The starting design is a 126-residue nanobody that sits against the β-strands of GrlR, a type III secretion system negative regulator from Maricaulaceae. Every structure and outcome here comes from computation, not measurement.

Target: MNNGLYIASFRTPLDDAKGVIMIQDQKVMGGDSGMYYVGSVSGPDNDLQVKMVVTNHDPSRLSVFGEFDKFALTLTGKREGDSYVFQGRADAAPSMRFEAVLEKAAD

Starting nanobody: QVQLVESGGGLVQPGGSLRLSCVASGFTFGSSIFDFMGWFRQAPGKEREGLSRIQLYGGGGTSYSDSVKGRFTISRDNAKNTVYLQMNSLKPEDTAVYYCARALGVFDGIEAYNYWGQGTQVTVSS

A model of the two together, with the target as the first chain:
Amino acid sequence: MNNGLYIASFRTPLDDAKGVIMIQDQKVMGGDSGMYYVGSVSGPDNDLQVKMVVTNHDPSRLSVFGEFDKFALTLTGKREGDSYVFQGRADAAPSMRFEAVLEKAAD
Amino acid sequence: QVQLVESGGGLVQPGGSLRLSCVASGFTFGSSIFDFMGWFRQAPGKEREGLSRIQLYGGGGTSYSDSVKGRFTISRDNAKNTVYLQMNSLKPEDTAVYYCARALGVFDGIEAYNYWGQGTQVTVSS
Repeated sequence: MNNGLYIASFRTPLDDAKGVIMIQDQKVMGGDSGMYYVGSVSGPDNDLQVKMVVTNHDPSRLSVFGEFDKFALTLTGKREGDSYVFQGRADAAPSMRFEAVLEKAAD
Repeated sequence: QVQLVESGGGLVQPGGSLRLSCVASGFTFGSSIFDFMGWFRQAPGKEREGLSRIQLYGGGGTSYSDSVKGRFTISRDNAKNTVYLQMNSLKPEDTAVYYCARALGVFDGIEAYNYWGQGTQVTVSS
């Protein structure tokens, strides 16, 4: 996965949101107005694996998964042109599907 | 009501080219970042297989199956609510009914596509 700054558009059945993500040498760091995320990405562009921990930094806000303050998110994804698409699940809500589209904003 | 209509199929010799069109109605292309369209095919006695898909939002990210990568090109014209499949270097193995389909999410399996066209026949034969 190419290094750079990305806009993430993501959703579950409960909600949708956007965040900002930096990819640097397989490290994933990012956040939005309620949550921040730290993790890693591995694998080739046609079979990407992401593992990250999502942590609440604003107790007045909810994640797209609801009222969870900290949880692990496991994703699989691939490159599609200039964007990346991901799907997966959170350990705190394993029945709830997560989807994301990442668009590169800057190098 | 979403409708998808394929056209541009026909008979072509091996090594030839065809361009398929899929005209959509009942929704506006690119209104959601989670809006995707794809091309599938089904040969007699075989399961329907995914060939390519395109994001309808933004710059139009694309993906291809290994069986068609480098020979087929998906594209779109959002102003015309149309998706295209340019098929080059056609082989007898490409003989099938070709379908366009719409998915409202990033999942890429056949079960993720909720709207289907009626199909257009492509026959590659000498």

Numbering runs sequentially along each chain, not by an antibody scheme. In the binder's CDR1, I33, F34 and F36 lay hydrophobic side chains on the strands. In CDR2, R53 and Q55 engage target E80, while T62 pairs backbones with target G81. In CDR3, V106 and F107 rest on the sheet, and D108 forms a salt bridge with target K78. Each mutant is compared with the baseline, the best design so far.

## Mutant 1: V106I and F107D

Binder V106 touches target V85 and E99, and F107 lies against target Q87 and R97. This mutant may well bind less tightly than the baseline, the prediction says. It has no reliable pose, so contacts cannot explain why.

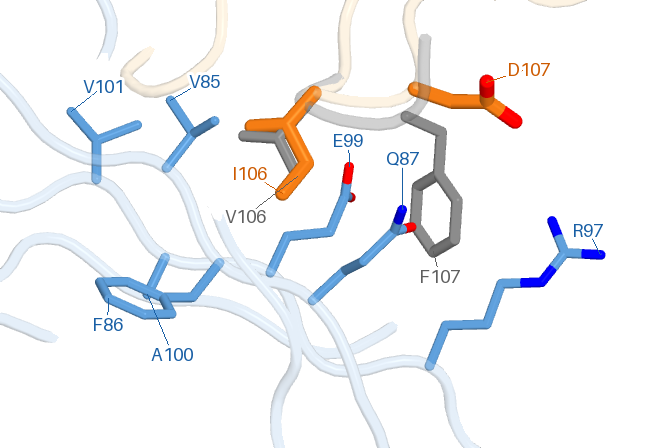
V106I and F107D near target V85, Q87, R97 and E99, with old side chains gray, new ones orange and target residues blue. These views use one predicted model apiece and draw its polar contacts as dashes; the discussion ignores those that don't recur across predictions.

## Mutant 2: G105T and F107D

Binder G105 only grazes target R11 and E99, while F107 rests on Q87 and R97. The pair yields a binder predicted to grip far more firmly, and it becomes the baseline. T105 hydrogen-bonds to target R97 and E99, and D107 forms a salt bridge with R97. Binder Y57 and G59 also gain hydrogen bonds to target K18 and E103, respectively. Polar partners probably suit this charged patch, though neither change is tested alone.

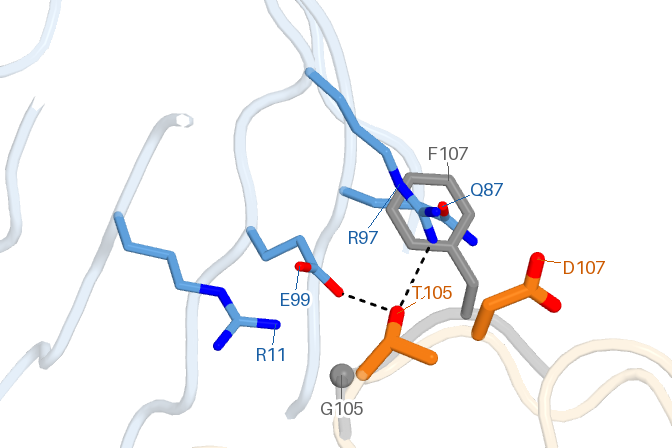
G105T and F107D with target R11, Q87, R97 and E99.

## Mutant 3: G58N and D108L

Binder G58 brushes target E103, and D108 pairs with target K78. In the model, these changes appear to compromise binding severely. L108 touches K78 without complementing its charge, N58 finds no steady partner, and binder Y57, G59 and T62 lose hydrogen bonds. Either change could be responsible.

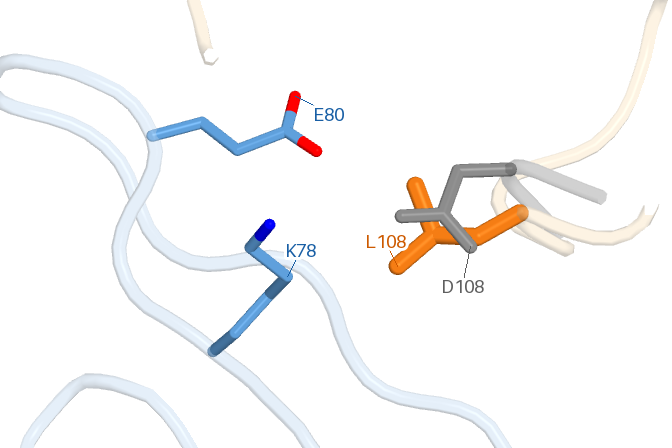
D108L beside target K78 and E80.

## Mutant 4: D107R

Binder D107 forms a salt bridge with target R97. Arginine renders the binder far less potent in predicted binding. No dependable pose emerges, but repulsion from R97 is a plausible cause.

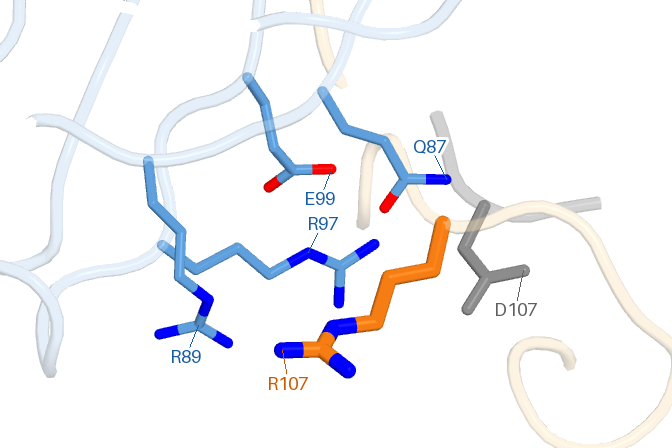
D107R laid onto the baseline's pose, near target Q87, R89, R97 and E99.

## Mutant 5: R53S

Binder R53 pairs with target E80. Taken alone, R53S is expected to bind far less tightly than the baseline. Its placement is uncertain, but short, neutral serine presumably cannot replace the salt bridge.

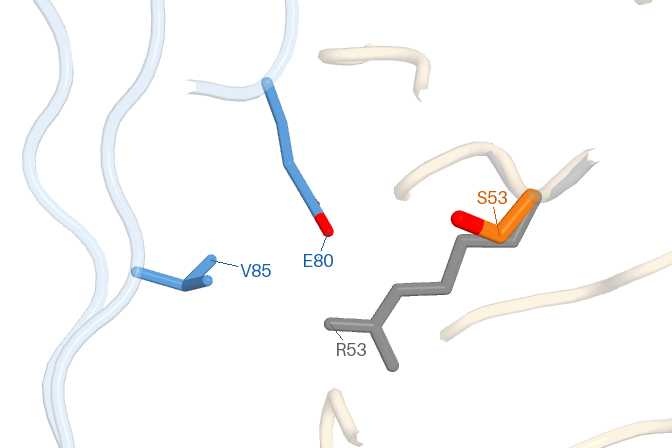
R53S laid onto the baseline's pose, near target E80 and V85.

## Mutant 6: F34N

Binder F34 spans target S9 to R11 and E99 to V101. F34N yields a far weaker computed grip, with no trustworthy pose. A small polar amide probably cannot cover both strands as the ring does.

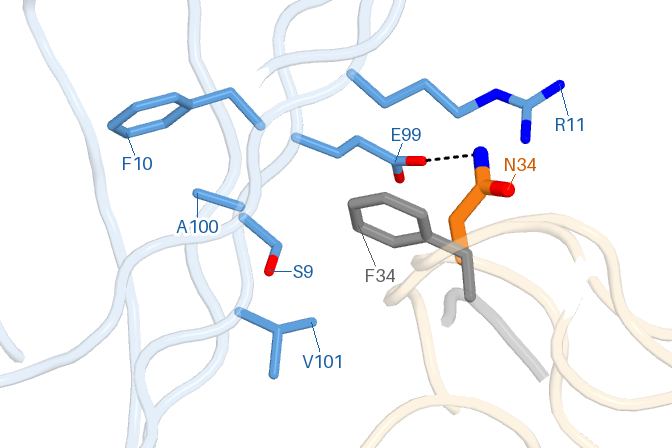
F34N against target S9 to R11 and E99 to V101.

## Mutant 7: G61R and L104E

Binder G61 skims target E80 and S83, and L104 makes a backbone hydrogen bond to target R11. Together, the changes appear to cut predicted binding sharply. The model settles on no clear pose, leaving the cause open.

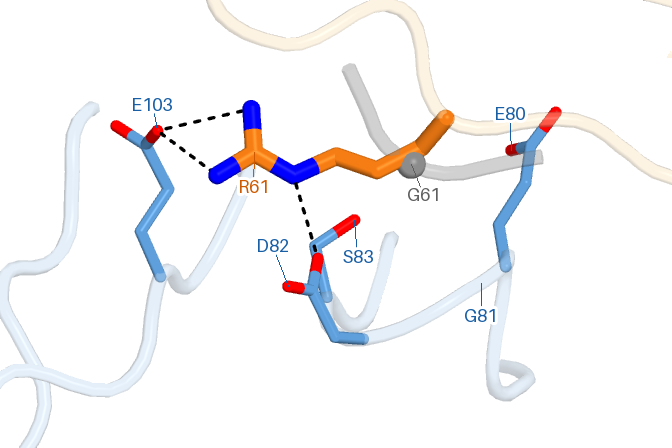
G61R near target E80 to S83.

## Mutant 8: T105Q

Binder T105 hydrogen-bonds to target R97 and E99. T105Q is predicted to render the binder less potent. Glutamine keeps only the R97 bond, while binder Y57 loses target K18 and binder V106 loses target Q87. The shorter threonine may fit this spot better.

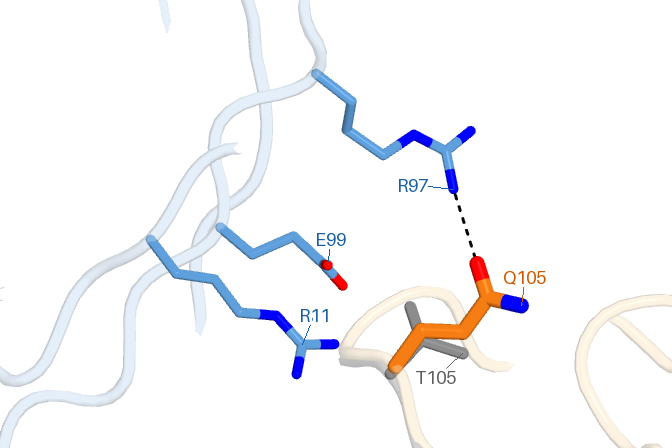
T105Q among target R11, R97 and E99.

## Mutant 9: F34W

Binder F34 covers target S9 to R11 and E99 to V101. Taken alone, F34W may well bind more tightly, according to the model, and it becomes the baseline. Tryptophan touches the same residues, and its larger ring probably covers them more fully. The gain comes despite lost hydrogen bonds to target K18, R97 and E103.

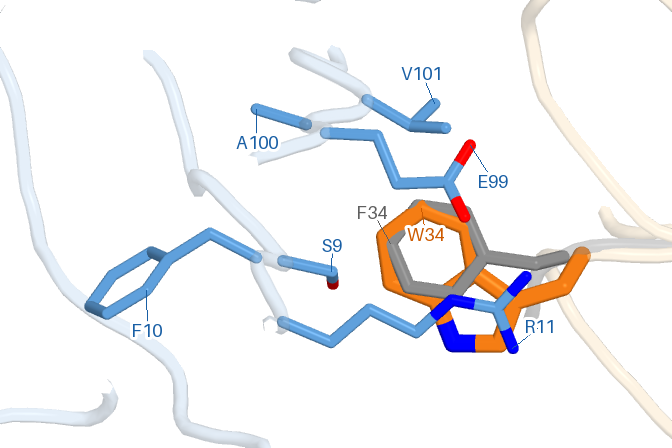
F34W against target S9 to R11 and E99 to V101.

## Mutant 10: T62H and T105E

Binder T62 pairs backbones with target G81, and T105 hydrogen-bonds to target E99. The resulting binder is expected to grip less firmly. H62 keeps the backbone bond. E105 gains a salt bridge to target R97 but sits close to E99, and binder D108 now nears target E80. Repulsion between these acids may outweigh the bridge, although H62 could contribute.

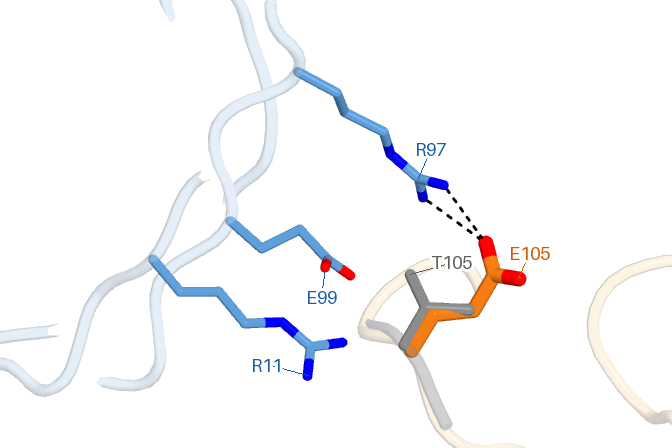
T105E among target R11, R97 and E99.

## Mutant 11: W34F and G61P

Binder W34 spans the two strands, while G61 hardly reaches target E80 and G81. These changes appear to weaken modelled binding greatly. F34 keeps the same partners, and P61 presses on target E80 and S83. The smaller ring likely costs something, and proline may strain the binder's loop.

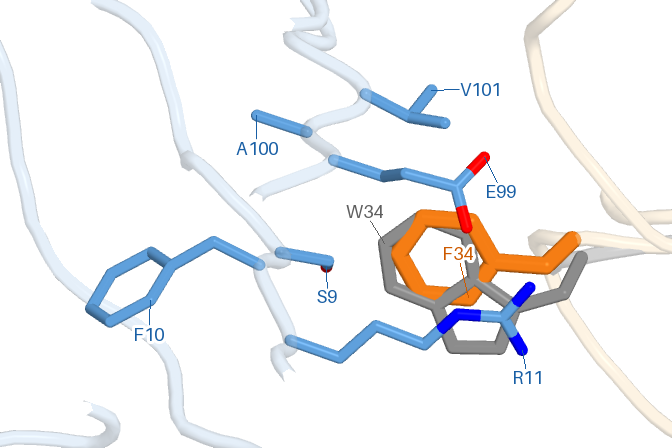
W34F over target S9 to R11 and E99 to V101.

## Mutant 12: I33P and T62F

Binder I33 touches target S9 and V101, and T62 bonds to the backbone of target G81. The pair renders the binder more potent in the prediction and is carried forward. P33 keeps only S9. F62 lies against G81 and makes backbone hydrogen bonds with both E80 and G81, while binder Y57 and G59 regain their bonds to the target. A better-seated CDR2 may explain the gain, but either change could drive it.

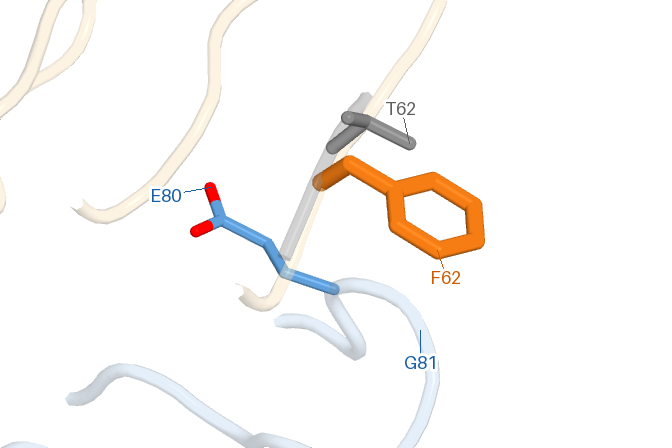
T62F beside target E80 and G81.

## Mutant 13: F36G and R53F

Binder F36 rests on target V85, and R53 pairs with target E80 near the like-charged K78. This mutant is predicted to bind far less tightly, and cannot be placed reliably. Removing hydrophobic contact and a salt bridge together is the likely reason.

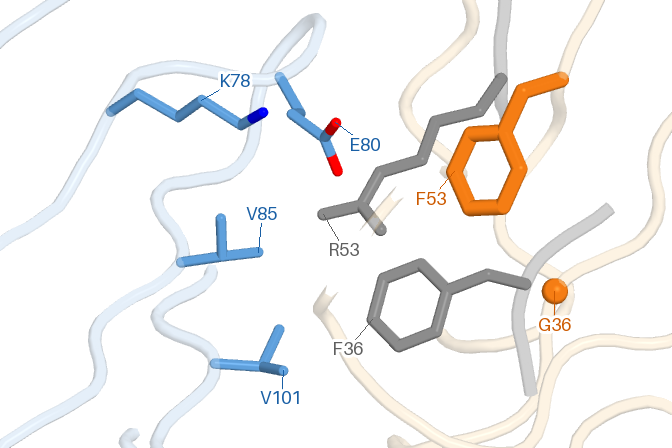
F36G and R53F near target K78, E80, V85 and V101.

## Mutant 14: G58N and V106A

Binder G58 grazes target E103, and V106 sits against target V85 and E99. The changes yield a much looser computed grip. A106 keeps V85 and the backbone hydrogen bond to E99 but no longer packs against E99. N58 remains peripheral, and neighboring G59 loses its bond to E103. That bond disappears in both G58N mutants, so losing glycine may matter alongside the smaller side chain at 106.

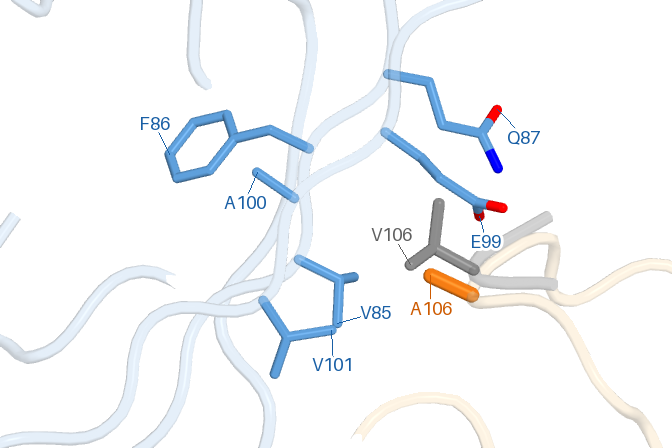
V106A near target V85, Q87 and E99.

## Mutant 15: W34F and D107G

Binder W34 covers its two strands, while D107, in this baseline, only brushes target Q87 and E99. The pair appears neutral for predicted binding, and the baseline stays. Both positions keep their partners, and binder V106 and D108 gain packing on target Q87 and K78, respectively. Those gains might offset the smaller ring.

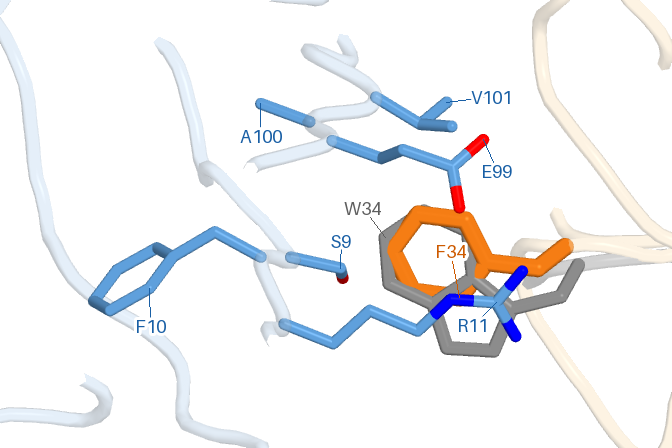
W34F with target S9 to R11 and E99 to V101.

## Mutant 16: P33K and Q55F

Binder P33 touches target S9, and Q55 hydrogen-bonds to target E80 and S83. The changes render the binder far less potent in the model. K33 bonds to target S9 and E103 but approaches the positive K18. F55 lies on target E80 and V85 without glutamine's hydrogen bonds, while binder R53 loses its salt bridge and F36 loses V85. Disruption around E80 probably outweighs the new contacts.

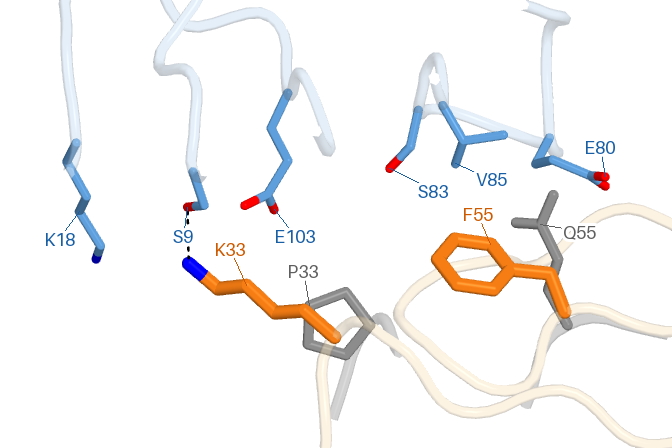
P33K and Q55F near target S9, K18, E80, V85 and E103, with the old binder laid onto the new pose.

## What this target wants

The best design is mutant 12, which carries I33P, F34W, T62F, G105T and F107D. It is predicted to bind far better than the start, with a confidently modelled interface.

Final nanobody: QVQLVESGGGLVQPGGSLRLSCVASGFTFGSSPWDFMGWFRQAPGKEREGLSRIQLYGGGGFSYSDSVKGRFTISRDNAKNTVYLQMNSLKPEDTAVYYCARALTVDDGIEAYNYWGQGTQVTVSS

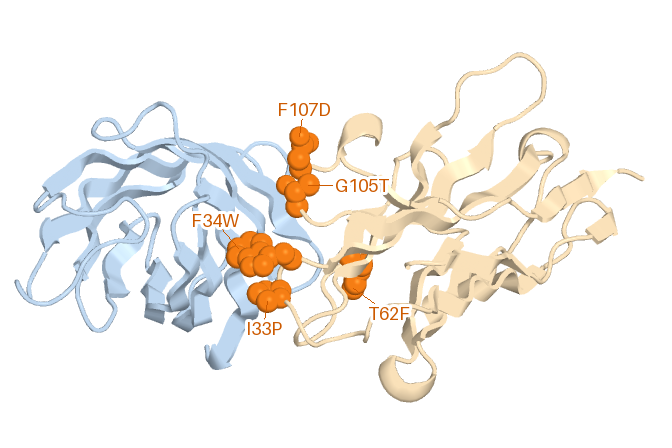
The final complex, with the target pale blue, the binder pale orange and side chains that differ from the start as orange spheres.

The predictions favor a large aromatic at binder position 34, preferably tryptophan, with hydrophobic F36 and V106 covering target V85. Around that core they favor matched polar partners: binder R53 and Q55 for target E80, D108 for target K78, and a compact, neutral T105 for target E99. Binder position 62 pairs backbones with the target's loop, and phenylalanine does well there alongside P33. Position 107 looks more permissive, since its salt bridge is absent from the final interface.

The clearest things to avoid are asparagine at 34, serine at 53, arginine at 107 and, less severely, glutamine at 105. Paired changes also argue, less certainly, against replacing glycines 58 and 61, resizing V106, placing an acid beside target E99, or trading the polar partners of target K78 and E80 for hydrophobic ones.